# Tuning a minibinder against a gamma-glutamylcyclotransferase family protein

The target was a gamma-glutamylcyclotransferase family protein from Gammaproteobacteria, or possibly one domain of it: MCNKNRGVRSMTNPTMHQVFVYGTLKRGCYNHSWLQSAKGYPAIAKQIDLYAGPHYPFAIRGQGQAKGEVYEVNEAILKKLDDLEGHPHYYHRELTSVIVDSKAIEAWIYLNDKAYSYPRIANGDWQPS

The starting design was a 78-residue minibinder: QTAKEKFERVLENMKRELYRLLREGKLTPFSAGAVLKAAKKALEEELGDAYVDYVAELFEWAHTFMGIDLEAIHKAQQ

The two are predicted to dock like this:
Amino acid sequence: MCNKNRGVRSMTNPTMHQVFVYGTLKRGCYNHSWLQSAKGYPAIAKQIDLYAGPHYPFAIRGQGQAKGEVYEVNEAILKKLDDLEGHPHYYHRELTSVIVDSKAIEAWIYLNDKAYSYPRIANGDWQPS
Amino acid sequence: QTAKEKFERVLENMKRELYRLLREGKLTPFSAGAVLKAAKKALEEELGDAYVDYVAELFEWAHTFMGIDLEAIHKAQQ
């Protein structure tokens, strides 16, 4: 039984995505401008391990946490991020749970198994060199 | 041409286009994205089944160019 009392119950809402970034897309990092004017919030991705590539980090699923930021983006920006990250062949994105202001939300994260070739970032907080 | 030679040509074309946009002051996420998309497509067309063996290296270079090489070159000139 459909609930029609509130008029539009998100059946035709615009497609917006939450994207968790942990590397060069972060505020103050070189690729941040790919997020254009999107608003960002500090976030923690649970069960994500970060690894220190020579110039940028890699993430995989694991038992740690990743510190980063969440941005709300439209489909056009998400497609451009996919082009930057080489999705799905270089990084591939998956939905994962992230904490923003103590509240769990779903967000895309870009993962790459190349992480296994590099040292782990124990505190989960990648910073550019 | 070998697969490696074809890859190197695609990579060099992509580099040339990105540096041209940079020097002309036209490098944006949109224009960079278009160049990356065209390079990926050219790689798929040129290499067929071997495409997957080289796609990571193409994007590894693109990531390095977008983040560190430009900043390092700029800083070294100060």

The site on the target combined helices and loops. It offered aromatic side chains (Tyr30, Trp34, His55, Tyr56, His89 and Tyr90), a partly acidic stretch from Asp83 to Gly86, and the positively charged Lys114. The binder met it with helices 2 and 3.

All structures and effects on binding were computed, not measured. Each variant was made from the best design so far, called the working design, and mutations always refer to the binder.

## Variant 1: A56P, F59Y, E60D

In helix 3, Ala56 grazed the target's Tyr90, Phe59 lay against Gly86 and Tyr90, and Glu60 touched Tyr90 while pairing with Lys114. The predicted outcome of mutating all three was a large improvement, and this became the working design.

Tyr59 added a hydrogen bond to the backbone of target Asp83 and contact with Glu85. Asp60 kept the salt bridge and hydrogen-bonded to target Tyr90, while Pro56 made only glancing contact. Nearby, binder Lys37 paired with target Asp83. The added polar contacts may have helped, but no mutation could be credited alone.

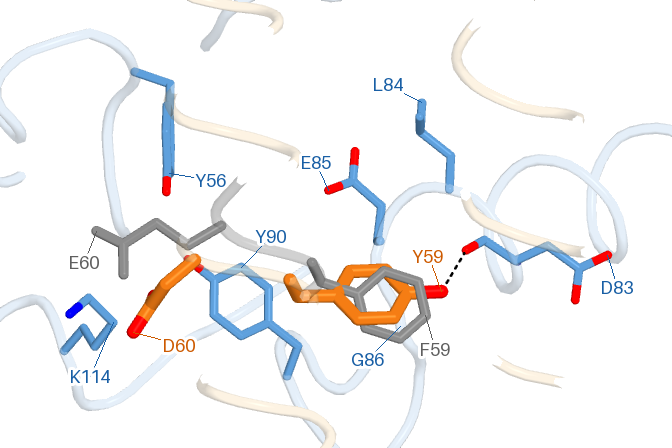
F59Y and E60D near target Asp83, Tyr90 and Lys114, with old side chains gray, new ones orange and target residues blue. In every panel, a dashed line is a polar contact in that particular model; the discussion ignores those that don't recur across predictions.

## Variant 2: F30V, P56F

Phe30, in helix 2, rested on the target's Ser33 and Trp34, while Pro56 brushed His89 and Tyr90. With these mutations, engagement was expected to be severely impaired, and they were dropped.

No reliable binding pose emerged. Valine may have been too small to cover target Trp34, or phenylalanine too bulky for position 56.

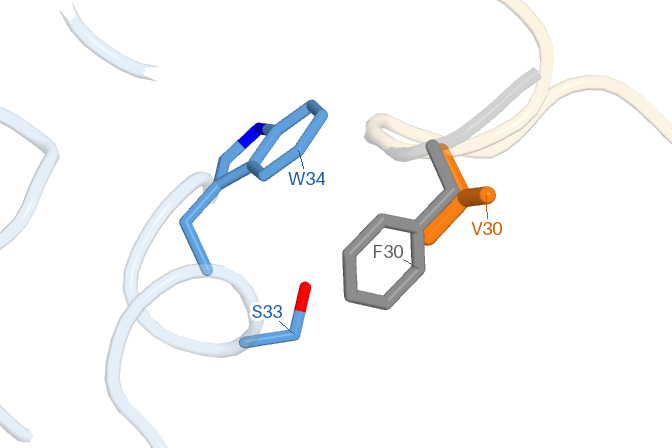
F30V overlaid on the earlier pose, beside target Ser33 and Trp34.

## Variant 3: P56R, Y59W, L70E

Pro56 and Tyr59 sat by the target's Tyr90, and Leu70, farther along helix 3, leaned on the target's Tyr30. Predicted binding was greatly impaired, so the working design stood.

The binder could not be placed with confidence. Larger side chains may have crowded target Tyr90, and glutamate was probably a poor substitute for leucine against an aromatic ring.

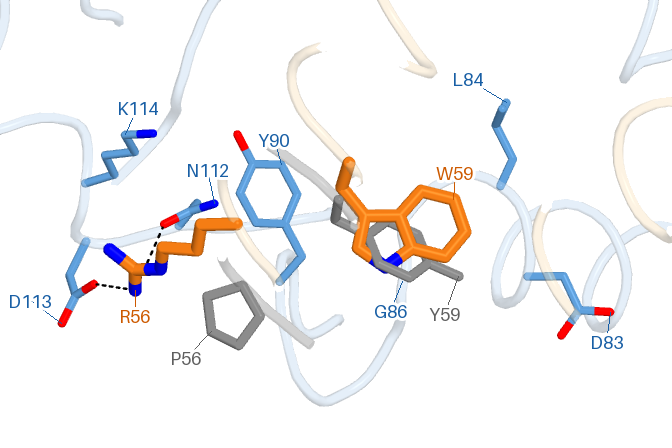
Y59W and P56R with target Asp83, Tyr90 and Lys114.

## Variant 4: F30I, L36M, L70K

Phe30 contacted target Ser33 and Trp34, Leu36 just reached target Leu84, and Leu70 lay on target Tyr30. Relative to the working design, the mutations made the modelled interaction far weaker and were discarded.

No dependable structure resulted. Losing the ring at position 30 or placing a charge at 70 was a plausible cause.

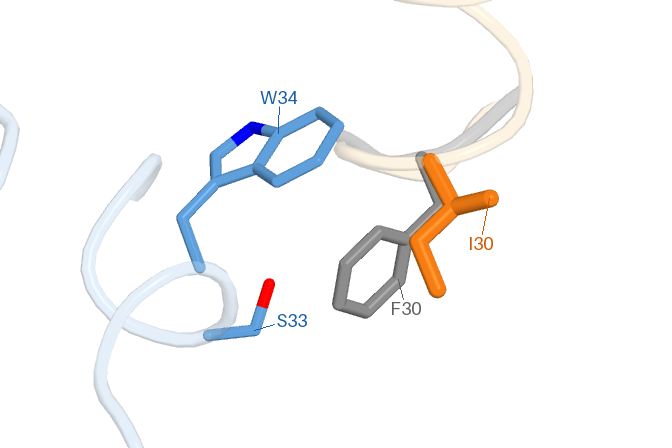
F30I superimposed on the earlier pose, with target Ser33 and Trp34.

## Variant 5: F30L, K37E, T64L

Phe30 sat against target Trp34, Lys37 formed a salt bridge with target Asp83, and Thr64 skimmed target His55 and Tyr56. The model said these mutations greatly weakened the interface, and none was kept.

The pose was uncertain, but Glu37 would presumably have turned an attraction to target Asp83 into repulsion.

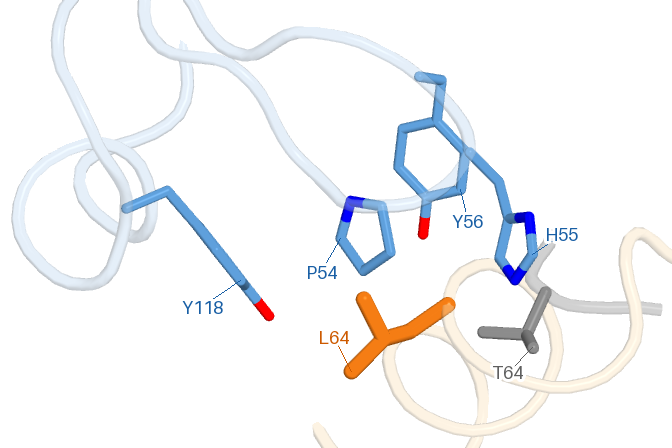
T64L among target Pro54, His55, Tyr56 and Tyr118.

## Variant 6: F30Y, M66F

Phe30 touched target Ser33 and Trp34, and Met66, in helix 3, touched target Tyr30. In the prediction, this variant looked like a much worse binder than the working design and was set aside.

The binder's new tyrosine met target Lys80 instead, while Phe66 spread across target Tyr30, Asn31, Trp34 and Leu84. Binder His74 lost its hydrogen bond to target Gly28. The extra bulk may have shifted the helices, a reminder that broader local contact can accompany a worse overall fit.

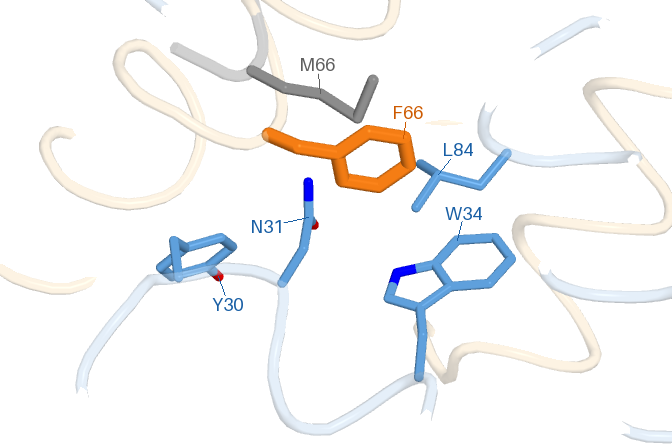
M66F with target Tyr30, Asn31, Trp34 and Leu84.

## Variant 7: K37E, K75D

Lys37 paired with target Asp83, and Lys75, near the end of helix 3, lightly touched target Ser129. Both were made acidic. The computed outcome was a steep decline, so both lysines stayed.

Glu37 sat close to the like-charged target Asp83, Asp75 found no steady partner, and binder Phe30 came off target Ser33 and Trp34. Repulsion probably disturbed helix 2, consistent with variant 5.

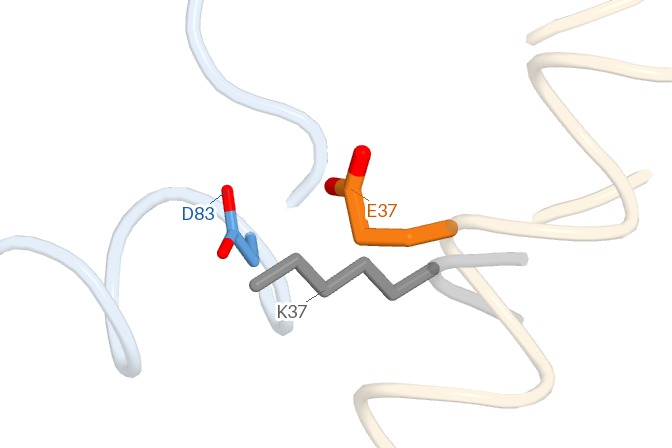
K37E beside target Asp83.

## Variant 8: G33A, D69N

Gly33, in helix 2, scarcely reached target Trp34, and Asp69, in helix 3, had no lasting target contact. With these mutations, engagement was predicted to be enhanced, and both joined the working design.

Ala33 settled against target Trp34, while Asn69 still had no steady partner. Alanine's methyl group may have filled a gap beside the ring, and alanine also favors helices more than glycine does. An indirect contribution from D69N could not be excluded.

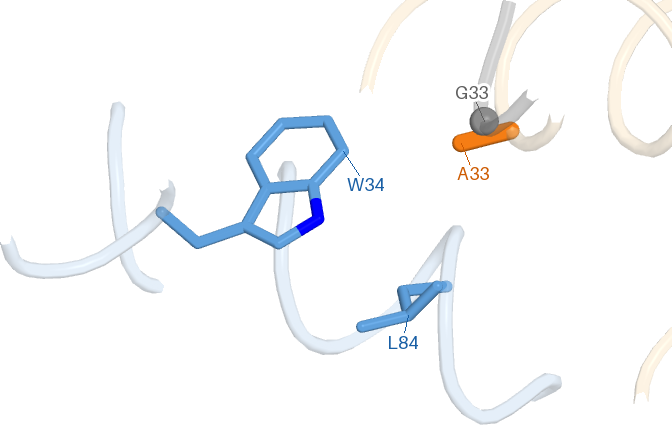
G33A with target Trp34 and Leu84.

## Variant 9: F30L, L36I, Y59E

Phe30 lay on target Trp34, Leu36 grazed target Leu84, and Tyr59 bonded to the target's Asp83 backbone while covering Glu85, Gly86 and Tyr90. Modelled binding was badly impaired, and the variant was rejected.

No trustworthy pose was found. Glu59 would have replaced a ring with a negative charge near target Asp83 and Glu85, though losing Phe30 may also have mattered.

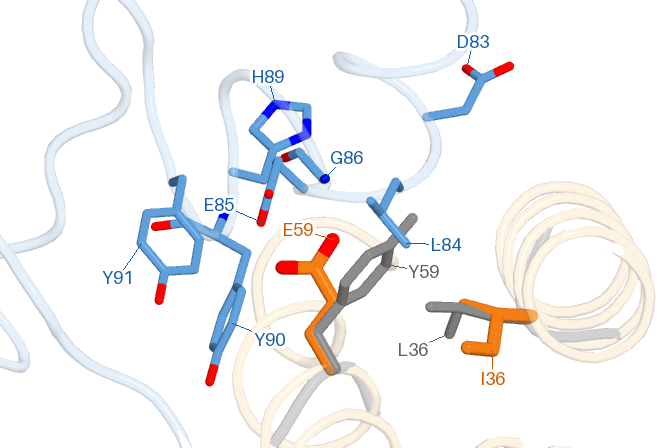
Y59E and L36I overlaid on the earlier pose, near target Asp83, Leu84, Glu85 and Tyr90.

## Variant 10: A33V, K37R

Ala33 touched target Trp34, and Lys37 paired with target Asp83 while lying near the target's Lys79. The mutations made the predicted interaction neither clearly stronger nor weaker, so the working design was unchanged.

Val33 reached target Asp83 and Leu84 as well as Trp34, and Arg37 kept the salt bridge. Apparently there was spare room at 33, and either positive side chain could serve at 37.

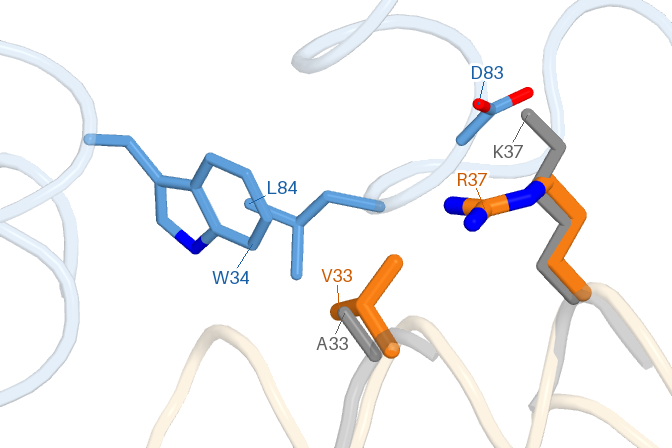
A33V and K37R with target Trp34, Asp83 and Leu84.

## Variant 11: V55Y, K75T

In helix 3, Val55 rested on target His89, and Lys75 now hydrogen-bonded to the backbone of target Ser129. The model said the pair sharply weakened the interface, and it was dropped.

Tyr55 touched target Gly86 and His89, while Thr75 made no stable contact. Binder Tyr59 and Asp60 lost their hydrogen bonds, suggesting that the larger ring had displaced its neighbors.

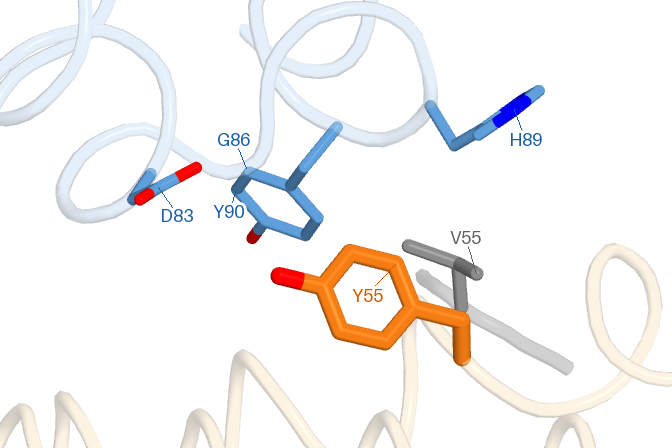
V55Y with target Asp83, Gly86, His89 and Tyr90.

## Variant 12: D60W, E71Q

Asp60 hydrogen-bonded to target Tyr90 and paired with target Lys114, while Glu71 lay against target Tyr30. This variant looked about as good as the working design in the model and was not adopted.

Trp60 leaned on target Lys114, and Gln71 kept its packing while bonding to the backbone of target Ser129. Either Asp60's polar contacts were dispensable or the new contacts compensated.

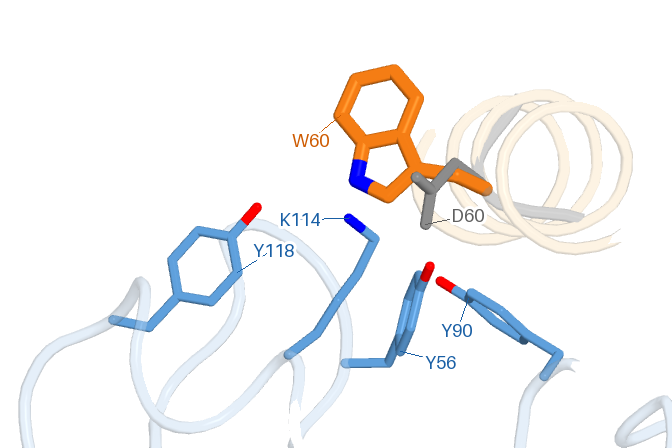
D60W among target Tyr56, Tyr90, Lys114 and Tyr118.

## Variant 13: Y59R, H74Y, K75L

Tyr59, His74 and Lys75 hydrogen-bonded to the target's backbone at Asp83, Gly28 and Ser129, respectively. The predicted result of replacing them was a large decline, and all three were retained.

The complex had no convincing arrangement. Flexible arginine may have failed to reproduce the ring packing at 59, though the other mutations could share the blame.

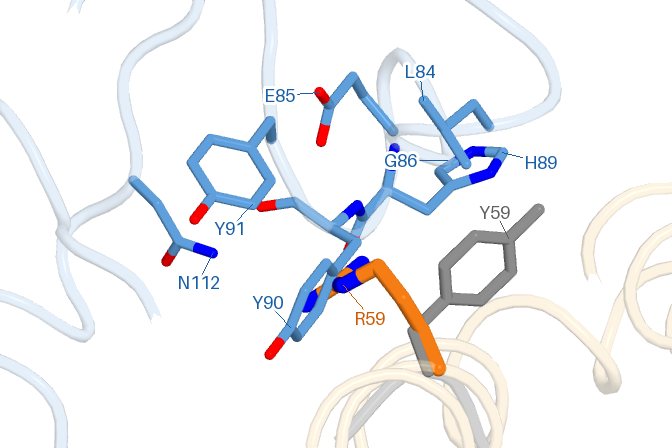
Y59R placed on the earlier pose, near target Glu85, Gly86 and Tyr90.

## Variant 14: Y59N, G67L

Tyr59 covered target Glu85, Gly86 and Tyr90, and the backbone of Gly67 hydrogen-bonded to target Tyr30. With these mutations, engagement was expected to suffer heavily, so neither was carried forward.

No clear pose emerged. Asparagine was probably too small to replace the ring, and leucine may have blocked the close approach that glycine allowed.

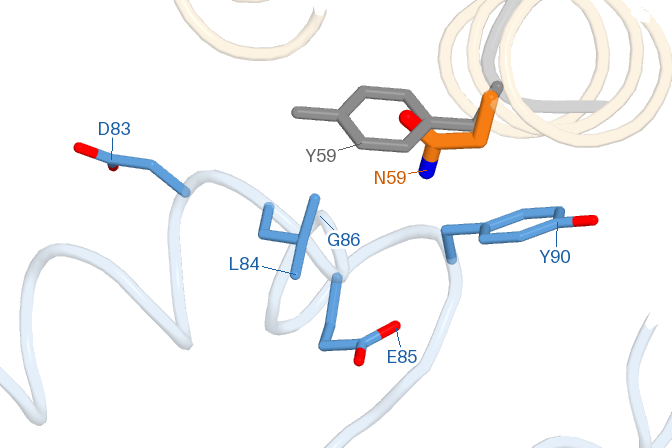
Y59N overlaid on the earlier pose, with target Asp83, Gly86 and Tyr90.

## Variant 15: V55D, H63M, M66I

Val55 touched target His89, and Met66 touched target Tyr30. His63 nestled among target Tyr56, Leu84 and Tyr90, bonding to the Leu84 backbone. Computed binding was severely impaired, and the working design stood.

Without a reliable pose, the cause remained unclear. Aspartate and beta-branched isoleucine may have spoiled the nonpolar packing at 55 and 66.

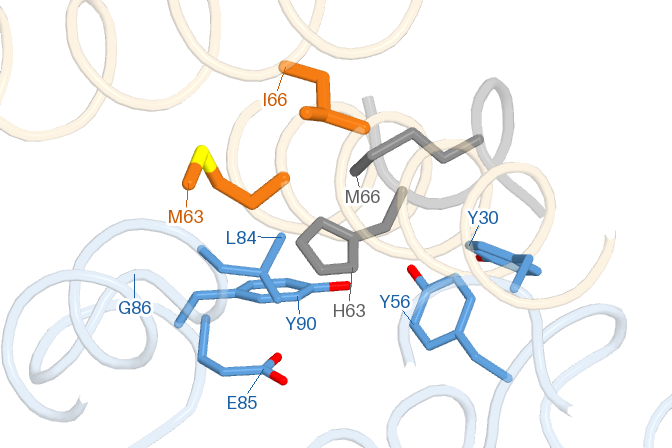
H63M and M66I superimposed on the earlier pose, near target Tyr30, Tyr56, Leu84 and Tyr90.

## Variant 16: E71P, H74F

Glu71 and His74 both lay on target Tyr30, and His74 also bonded to target Gly28. The mutations left the predicted interaction about as strong as before and were not kept.

Pro71 still touched target Tyr30, and Phe74 covered target Gly28, Cys29 and Tyr30. The hydrogen bonds from binder positions 74 and 75 disappeared, so packing may have compensated. Proline was perhaps tolerated because it sat late in the helix.

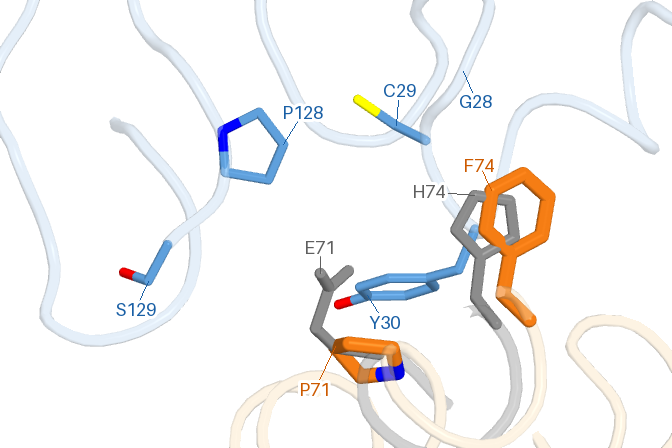
H74F and E71P with target Gly28, Cys29, Tyr30 and Ser129.

## Variant 17: A33M, H63M

Ala33 contacted target Trp34, while His63 touched target Tyr56 and Tyr90 and bonded to Leu84. The model said two methionines left the interface about equally strong, and the working design remained.

Met33 extended to target Asp83 and Leu84. Met63 lost the hydrogen bond but lay against target Tyr56, Tyr90 and Tyr91. This pointed to V55D or M66I as the likelier problem in variant 15, unless Met33 was masking a cost here.

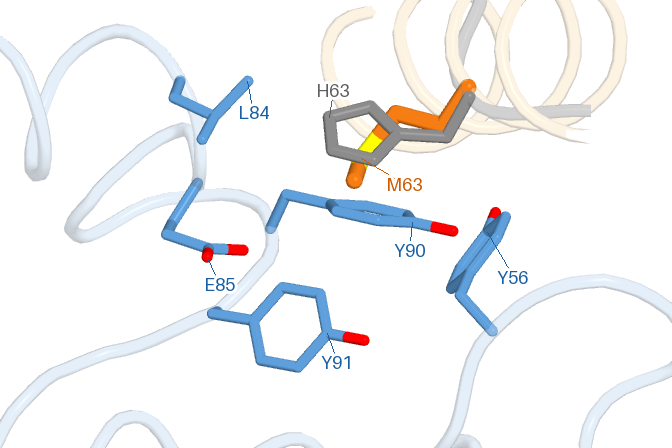
H63M among target Tyr56, Leu84, Tyr90 and Tyr91.

## Variant 18: V55H, G67M, E71D

Val55 sat against target His89, while Gly67 and Glu71 both met target Tyr30. This variant looked like a far worse binder in the prediction and was discarded.

Its placement was uncertain. As in variant 14, a large side chain at 67 may have pushed the helix away, although neither variant isolated that change.

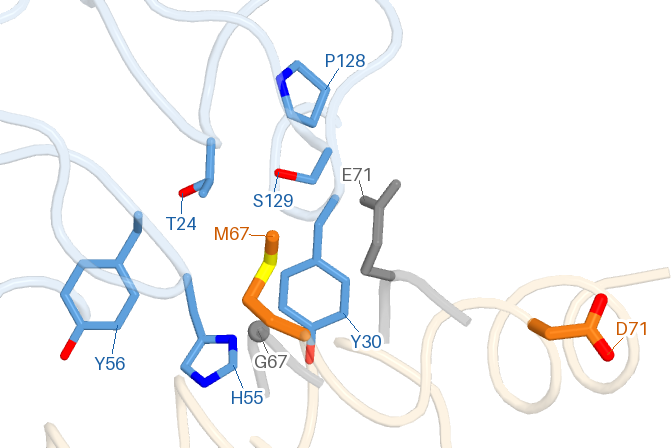
G67M and E71D with target Tyr30, His55, Tyr56 and Ser129.

## Variant 19: Y59F, H63L

Tyr59 and His63 bonded to the target's backbone at Asp83 and Leu84, and both touched its Tyr90. The predicted outcome of making them nonpolar was essentially no change, so the working design stayed.

Both hydrogen bonds vanished, as did the one from binder Asp60 to target Tyr90, but most packing survived. Binder Tyr51 gained a hydrogen bond to target His89. Shape therefore seemed more important here than any single hydrogen bond.

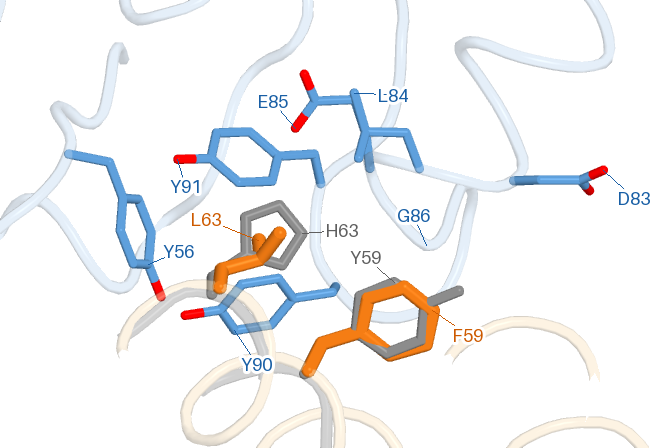
Y59F and H63L with target Tyr56, Asp83, Leu84 and Tyr90.

## What this target wants from a binder

The best design was variant 8, which carried G33A, A56P, F59Y, E60D and D69N and was predicted to bind far better than the start, with a confidently modelled interface: QTAKEKFERVLENMKRELYRLLREGKLTPFSAAAVLKAAKKALEEELGDAYVDYVPELYDWAHTFMGINLEAIHKAQQ

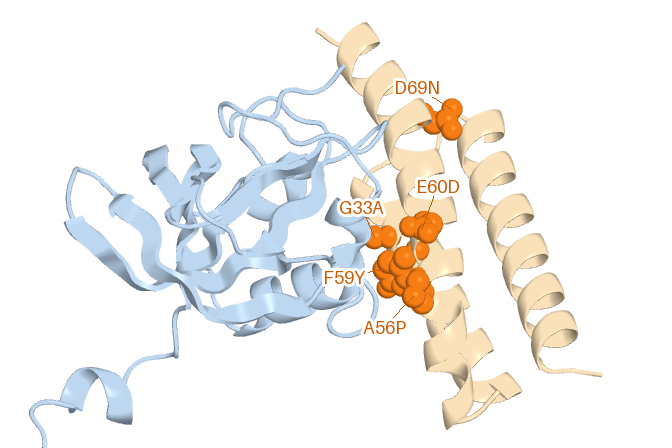
The whole final complex, with the target pale blue, the binder pale orange and side chains that differ from the start as orange spheres.

On binder helix 2, the predictions favored Phe30 against target Trp34, a nonpolar side chain at 33 (alanine sufficed), and lysine or arginine at 37 facing target Asp83.

On helix 3, they favored compact Val55 beside target His89, tyrosine or phenylalanine at 59 over target Gly86 and Tyr90, and Met66, Gly67 and Leu70 around target Tyr30. Position 63 accepted histidine, methionine or leucine against target Tyr56 and Tyr90, and positions 60, 71 and 74 also tolerated quite different chemistry.

The predictions argued against an acid at 37, bulk at 56 or 67, charge at 70, and tryptophan, asparagine or charged residues at 59. Every variant that replaced binder Phe30, Val55, Met66 or Lys75 also fared much worse. Because mutations always came in groups, these preferences remained inferences, but together they favored close packing against the target's aromatic rings and a positive charge beside its Asp83.